# Nanobody design against a DUF2513 domain-containing protein

Target sequence: MRLNQDCVRQVMLDIEERMPYGGYLAYDQLLDFNAHKQFGSDDVNYCIEKLSEAGFLTTRTFIQSGSKYDVSIESITWQGHLFLDNIRDNESWKKVKQIADKVASASLLVTAELAGKYALSTISKHLGL

Starting nanobody, numbered sequentially along the chain: EVQLVESGGGLVQAGGSLRLSCAASGSISDYPALGWYRQAPGKQRVVVASILLLGSKDYSNSVKGRFTISRDNAKNTVYLQMNSLKPEDTAVYYCWLIDEDVEDYWGQGTQVTVSS

The predicted pose of the binder on its target:
Amino acid sequence: MRLNQDCVRQVMLDIEERMPYGGYLAYDQLLDFNAHKQFGSDDVNYCIEKLSEAGFLTTRTFIQSGSKYDVSIESITWQGHLFLDNIRDNESWKKVKQIADKVASASLLVTAELAGKYALSTISKHLGL
Amino acid sequence: EVQLVESGGGLVQAGGSLRLSCAASGSISDYPALGWYRQAPGKQRVVVASILLLGSKDYSNSVKGRFTISRDNAKNTVYLQMNSLKPEDTAVYYCWLIDEDVEDYWGQGTQVTVSS
């Protein structure tokens, strides 16, 4: 299954908007994500899995009766916040996606590195550097 | 505008190795992405390997484990080490850069031919 980069961005924005201080997001709260409405459950679940593997989220898996289990989101990590800040600007995100489409693999780490490049350029412009 | 010149192509037997070089007319240290594309006869140009500003390297599935991309910023040069070459690797190989405004820069290409 291919990682949908727009879904990745929207999932991170949805988590930031909804994450209570000192709390977590339960699985049923994920169903209210804007990303869920735009991309569907498979893409959202895949994005959360890959974001956790990349170290951008911490998650917990619960085992329920009937051997099915749910995933909850416990936090956005430090690296996750840096990533989110780098992808928030729409113009930078558009350029990140365009470059990511031209490299050999559109991995999350590649996308994060490209996003960091544009965020640094934005800061330099504001500081007159 | 940067100019790119590839070298190191040629004829090689299957299982052999080649090292491609790409000399840039100016600094390559500020480009968000650099890489190599290839175009086989009758096919579209496709990415083979890429390297990002901070050093992340990515490869197409067809070349993973056999090809290695690298760069030398002091020499403004990008390299592609190609090992365990197969006839399917026969193509024109193009050096490629992309800038922060999403503008592509291409070399003229170098022919790689792998005989069985």
């Amino acid at each position: 299954m291919r990682l949908n980069q727009d879904c990745v961005r929207q999932v991170m924005l949805d988590i930031e908007e909804r994450m209570p201080y000192g709390g977590y997001l339960a699985y049923d709260q994920l169903l209210d994500f804007n990303a869920h409405k735009q991309f569907g459950s498979d893409d959202v679940n895949y994005c959360i899995e890959k974001l956790s593997e990349a170290g951008f989220l911490t998650t917990r898996t619960f085992i329920q009766s009937g051997s099915k289990y749910d995933v909850s989101i416990e936090s956005i990590t430090w690296q996750g916040h840096l990533f989110l800040d780098n992808i928030r600007d729409n113009e930078s995100w558009k350029k990140v996606k365009q470059i990511a489409d031209k490299v050999a693999s559109a991995s999350l780490l590649v996308t994060a590195e490209l996003a960091g490049k544009y965020a640094l350029s934005t800061i330099s412009k504001h500081l007159g550097l | 505008e940067v100019q790119l010149v590839e070298s190191g192509g040629g004829l090689v037997q299957a299982g052999g190795s080649l090292r491609l070089s790409c000399a840039a007319s100016g600094s390559i240290s500020d480009y968000p992405a650099l890489g190599w594309y290839r175009q086989a006869p009758g096919k579209q140009r496709v990415v083979v390997a890429s390297i990002l500003l901070l050093g992340s390297k990515d490869y197409s599935n067809s070349v993973k484990g056999r090809f290695t991309i690298s760069r030398d910023n002091a020499k403004n040069t990008v390299y592609l080490q190609m090992n365990s070459l197969k006839p399917e690797d026969t193509a024109v190989y193009y050096c490629w850069l992309i800038d922060e405004d999403v503008e592509d820069y291409w070399g003229q290409g170098t022919q790689v031919t792998v005989s069985s």

All structures and mutation effects described here were computed predictions, not measurements.

## Round 1: A33E

Nanobody residue A33, in CDR1, lay just within reach of the target's I99 and V103. With A33E, the design ranked far worse. No reliable pose emerged, but a larger, charged side chain probably fitted poorly beside these hydrophobic residues. The starting sequence remained the working design.

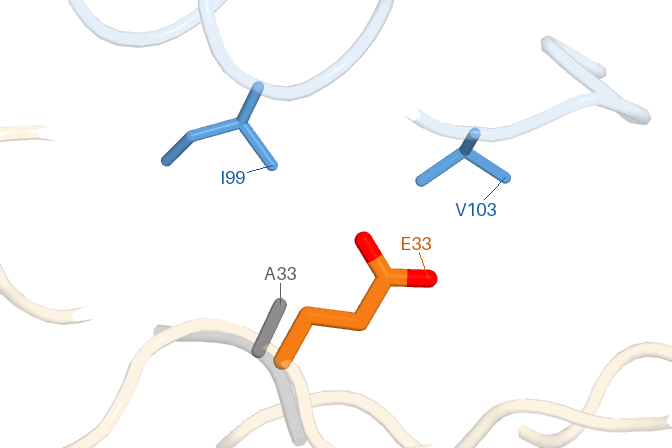
A33E near target I99 and V103, with the old side chain in gray, the new one in orange and target residues in blue. Here and below, any dashes link polar atoms that lie close in one sampled model; the discussion ignores those that don't recur across predictions.

## Round 2: L54H and D99M

In CDR2, L54 rested against target E113 and hydrogen-bonded to it through its backbone, while D99 in CDR3 grazed target I99 and Y118. Together, L54H and D99M were predicted to impair binding. The complex could not be modelled confidently, and neither mutation could be blamed individually. Both were dropped.

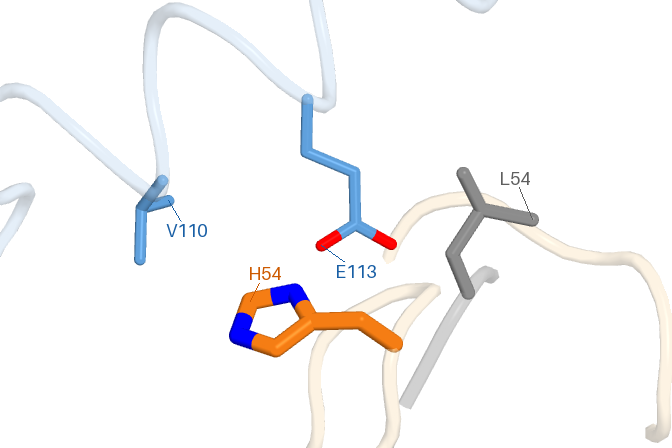
L54H with target V110 and E113.

## Round 3: E100L

E100 in CDR3 lay against target Y118 and made a backbone hydrogen bond to it. E100L left computed binding about level and was not kept. Leucine preserved both interactions, suggesting that the charge mattered little, although nanobody V102 lost contact with target I99.

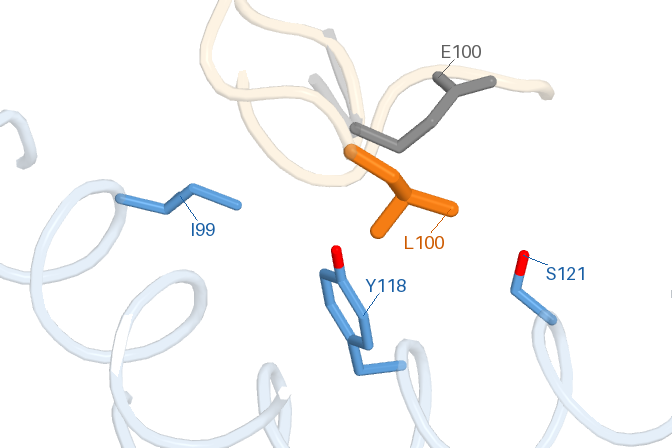
E100L with target I99, Y118 and S121.

## Round 4: D58G

D58 in CDR2 pressed against the target's loop residues A104 and S105. Computed binding went up with D58G, which entered the working design. Glycine hardly reached the loop, but in CDR1, D30 gained a backbone hydrogen bond to target K117 and P32 settled against the same lysine. Removing a carboxylate from beside an uncharged loop may have let the nanobody seat better.

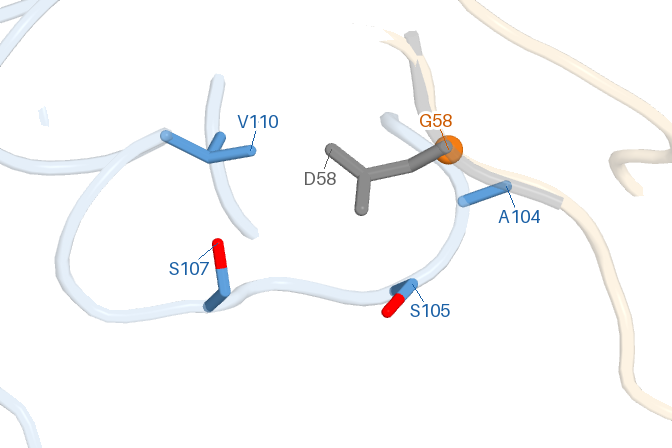
D58G with target A104, S105, S107 and V110.

## Round 5: L54F

L54F put an aromatic ring in place of the CDR2 leucine that contacted target E113. The design ranked about the same. Phenylalanine kept the packing and backbone hydrogen bond but found no new partner, so its extra bulk apparently added little. Leucine stayed.

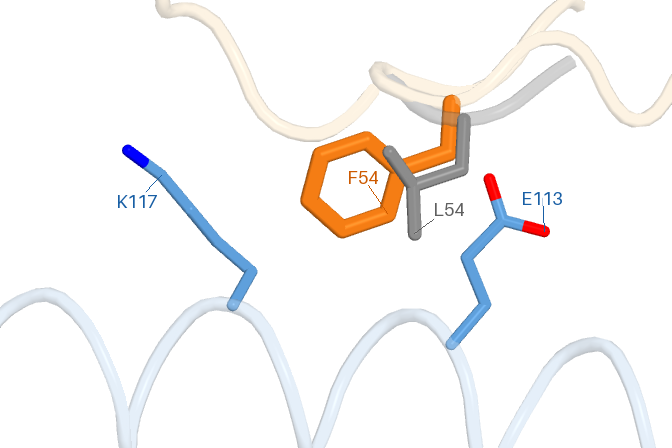
L54F with target E113 and K117.

## Round 6: P32F

P32 in CDR1 touched target I99 and K117. After P32F, the modelled interaction was essentially unchanged, and the mutation was not adopted. The ring additionally reached target Y118 and S121, but backbone hydrogen bonds disappeared from nanobody D30, G55 and E100 to target K117, E113 and Y118, respectively. The gains and losses may have cancelled.

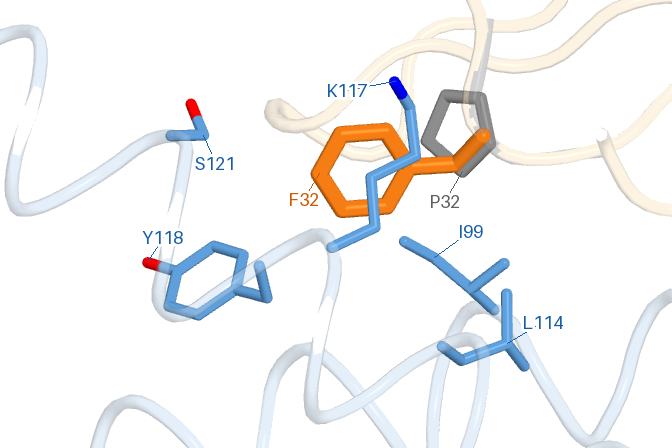
P32F with target I99, L114, K117, Y118 and S121.

## Round 7: I98W

I98 in CDR3 sat against target I99 and K102. I98W weakened the modelled interaction and was discarded. Tryptophan touched the same residues, while nanobody P32 lost target I99, and G55 and E100 lost their backbone hydrogen bonds to the target. The large indole probably displaced its neighbours.

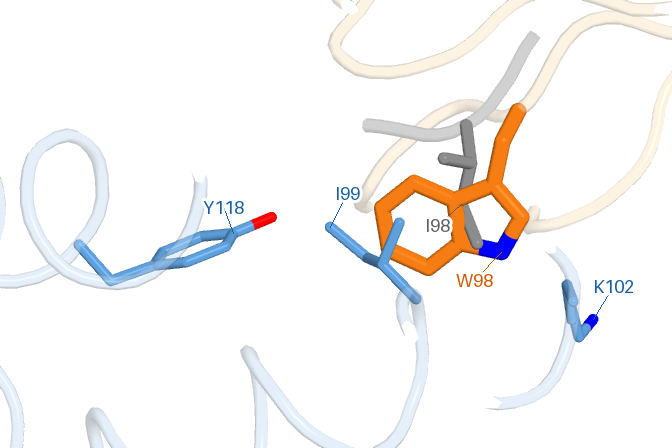
I98W with target I99, K102 and Y118.

## Round 8: P32F and V102I

P32F, at the CDR1 contact with target I99 and K117, was paired with V102I in CDR3, where valine touched target K95, Q98 and I99. The pair was predicted to improve binding, and both joined the working design.

F32 packed against target I99, L114, K117 and Y118, and I102 against K95 and I99. Nanobody D30 traded its backbone hydrogen bond to target K117 for a salt bridge, D101 formed a salt bridge with target K125, and D104 packed against target K102. Nanobody E100 lost its hold on Y118. Since P32F alone had made little difference, V102I appeared necessary for the gain, perhaps by adding nonpolar surface near I99. Whether it would have sufficed without F32 was untested.

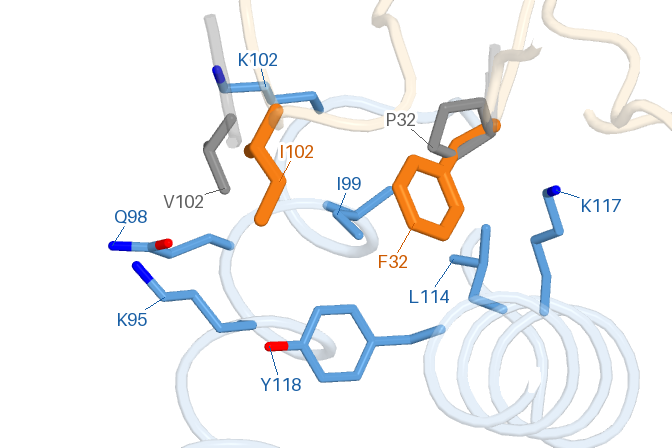
V102I and P32F with target K95, Q98, I99, K102, L114, K117 and Y118.

## Round 9: I102T

The newly installed I102 contacted K95 and I99 on a target helix. I102T lowered computed binding, so isoleucine was retained. Threonine still met I99 but no longer K95. Being shorter and more polar, it probably covered the isoleucine and the lysine's hydrocarbon stem less well.

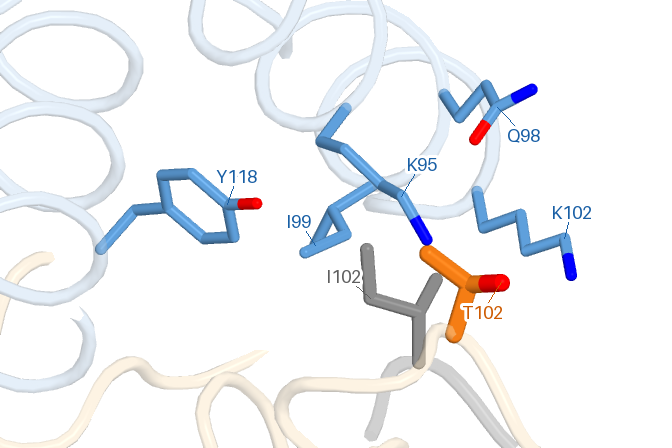
I102T with target K95, Q98, I99, K102 and Y118.

## Round 10: I102E

I102E placed an acid at the same CDR3 contact with target K95 and I99. This design ranked worse and was set aside. Glutamate touched target Q98 and I99 but formed no salt bridge with the nearby lysines. The nanobody also lost D30's salt bridge to K117, F32's contact with L114 and D104's packing against K102. As with threonine, the result suggested a preference for a hydrophobic side chain.

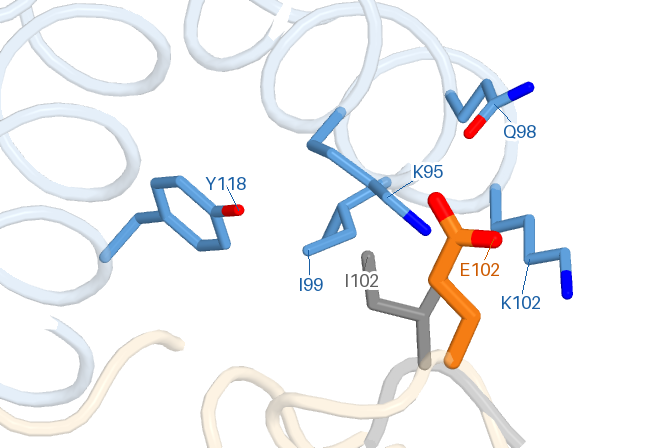
I102E with target K95, Q98, I99, K102 and Y118.

## Round 11: L53A

By this stage, L53 in CDR2 only brushed target E113 and K117. The modelled interaction got stronger with L53A, which was carried forward. Alanine kept a marginal contact with K117, and nothing new formed elsewhere. The contacts did not explain the gain, though shedding poorly used bulk may have helped.

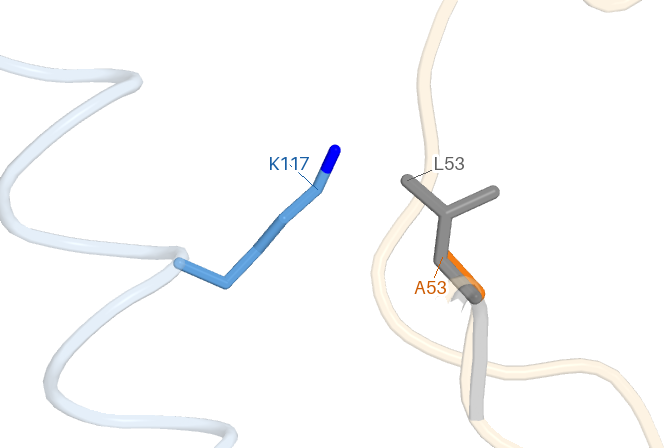
L53A with target K117.

## Round 12: L54F

L54F was tried again in the updated working design, where L54 simply packed against target E113. Predicted binding scarcely moved, and leucine stayed. Phenylalanine made a backbone hydrogen bond to E113 and extended to target K117 and L120, while nanobody E100 gained packing against target K125. These added contacts apparently contributed little.

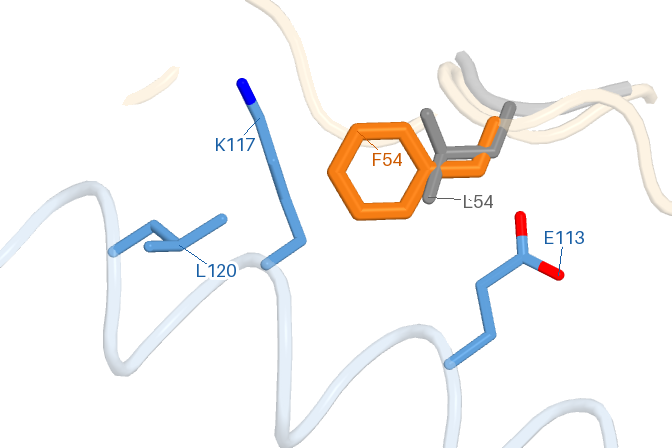
L54F with target E113, K117 and L120.

## Round 13: A53F

A53F enlarged the CDR2 alanine that skimmed target K117. Computed binding went down, and alanine was kept. F53 packed against K117 and made a backbone hydrogen bond to target E113, and nanobody L52 reached target V103. However, D30's salt bridge to K117 gave way to a backbone hydrogen bond, and F32 lost target L114. Together with round 11, this suggested that bulk at position 53 crowded the area around K117.

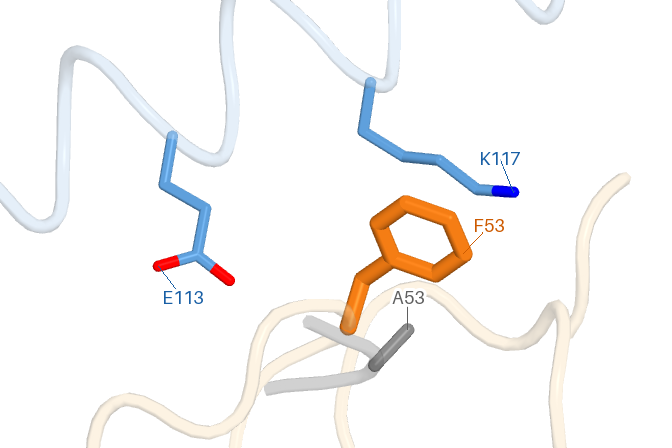
A53F with target E113 and K117.

## Round 14: I98L

I98L moved the branch point of the CDR3 side chain lying against target I99 and K102. The ranking was roughly unchanged, and isoleucine remained. Leucine made the same contacts, so the site seemed to accept either medium-sized aliphatic residue more readily than tryptophan.

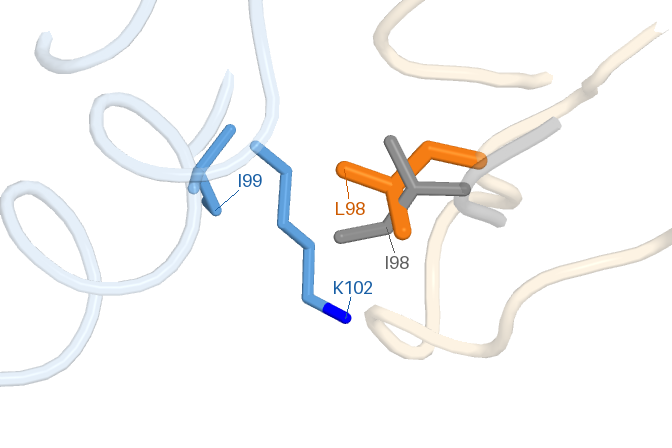
I98L with target I99 and K102.

## Round 15: L52H and S56Q

In CDR2, L52 nestled against target V110, E113 and L114, and S56 hydrogen-bonded to E113. L52H with S56Q gave a weaker modelled interaction, and neither was kept. H52 touched target V103 and V110 but lost E113 and L114. Q56 retained the hydrogen bond and packed against V110 and E113, while nanobody A53 moved against target K117. Losing leucine from a hydrophobic patch was a plausible cause, but the two mutations were not tested separately.

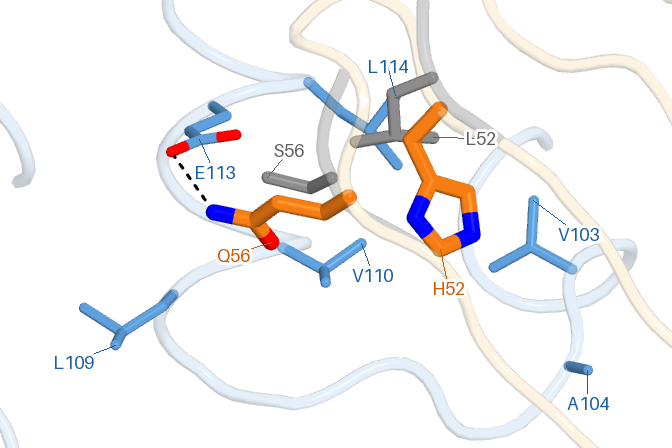
L52H and S56Q with target V103, A104, L109, V110, E113 and L114.

## Round 16: L54P

L54P introduced a backbone-constraining ring at the CDR2 contact with target E113. It was predicted to have little effect on binding and was not adopted. Proline still touched E113. Nanobody S56 gained a backbone hydrogen bond to that glutamate and E100 packed against target K125, while F32 lost target L114. Position 54 appeared tolerant of quite different nonpolar shapes.

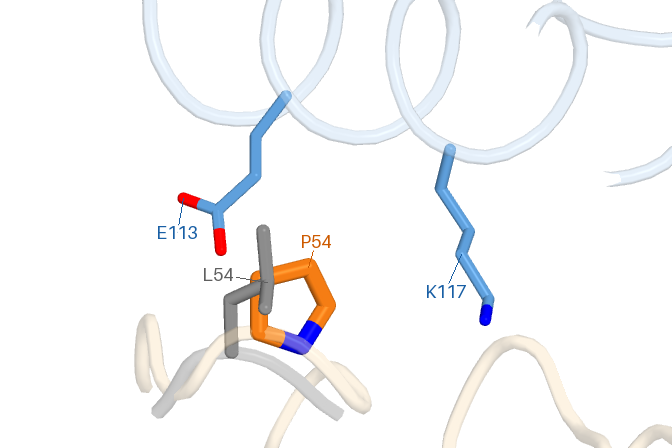
L54P with target E113 and K117.

## The final design

The best design, reached in round 11, carried P32F, L53A, D58G and V102I. It ranked far better than the start, and its interface was predicted with moderate confidence.

Final sequence: EVQLVESGGGLVQAGGSLRLSCAASGSISDYFALGWYRQAPGKQRVVVASILALGSKGYSNSVKGRFTISRDNAKNTVYLQMNSLKPEDTAVYYCWLIDEDIEDYWGQGTQVTVSS

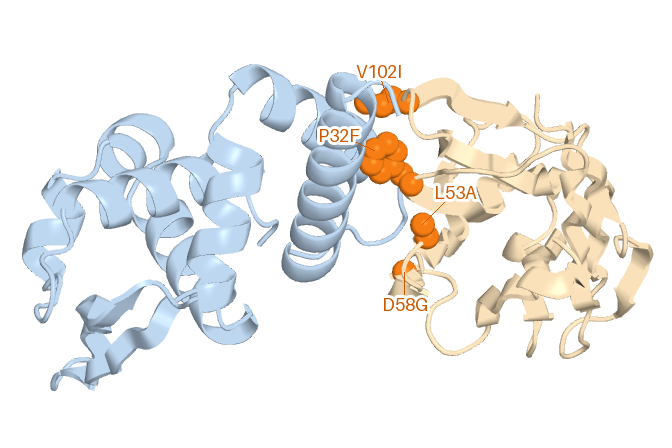
The final complex, with the target in pale blue, the nanobody in pale orange and side chains that differ from the start as orange spheres.

## What the predictions favored

The predictions favored nonpolar coverage of the target's helical face. Nanobody F32, I98 and I102 converged on target I99, while L52 covered V110 and L114. Position 98 suited isoleucine or leucine, and position 102 did best with isoleucine, a gain seen alongside F32.

Nanobody V47, S50 and W96 held the target loop around V103 and A104, with hydrogen bonds from Y37 and S50 to the target backbone and from S56 to E113. D30, D101 and D104 formed salt bridges with target K117, K125 and K102, respectively. None of these residues was mutated alone, so their importance was inferred from the models.

Small residues were preferred at nanobody positions 53 and 58, whereas 54 and 100 tolerated nonpolar replacements without benefit. The predictions argued against glutamate at 33, threonine or glutamate at 102, and large aromatics at 53 or 98, as well as the pairs L54H with D99M and L52H with S56Q.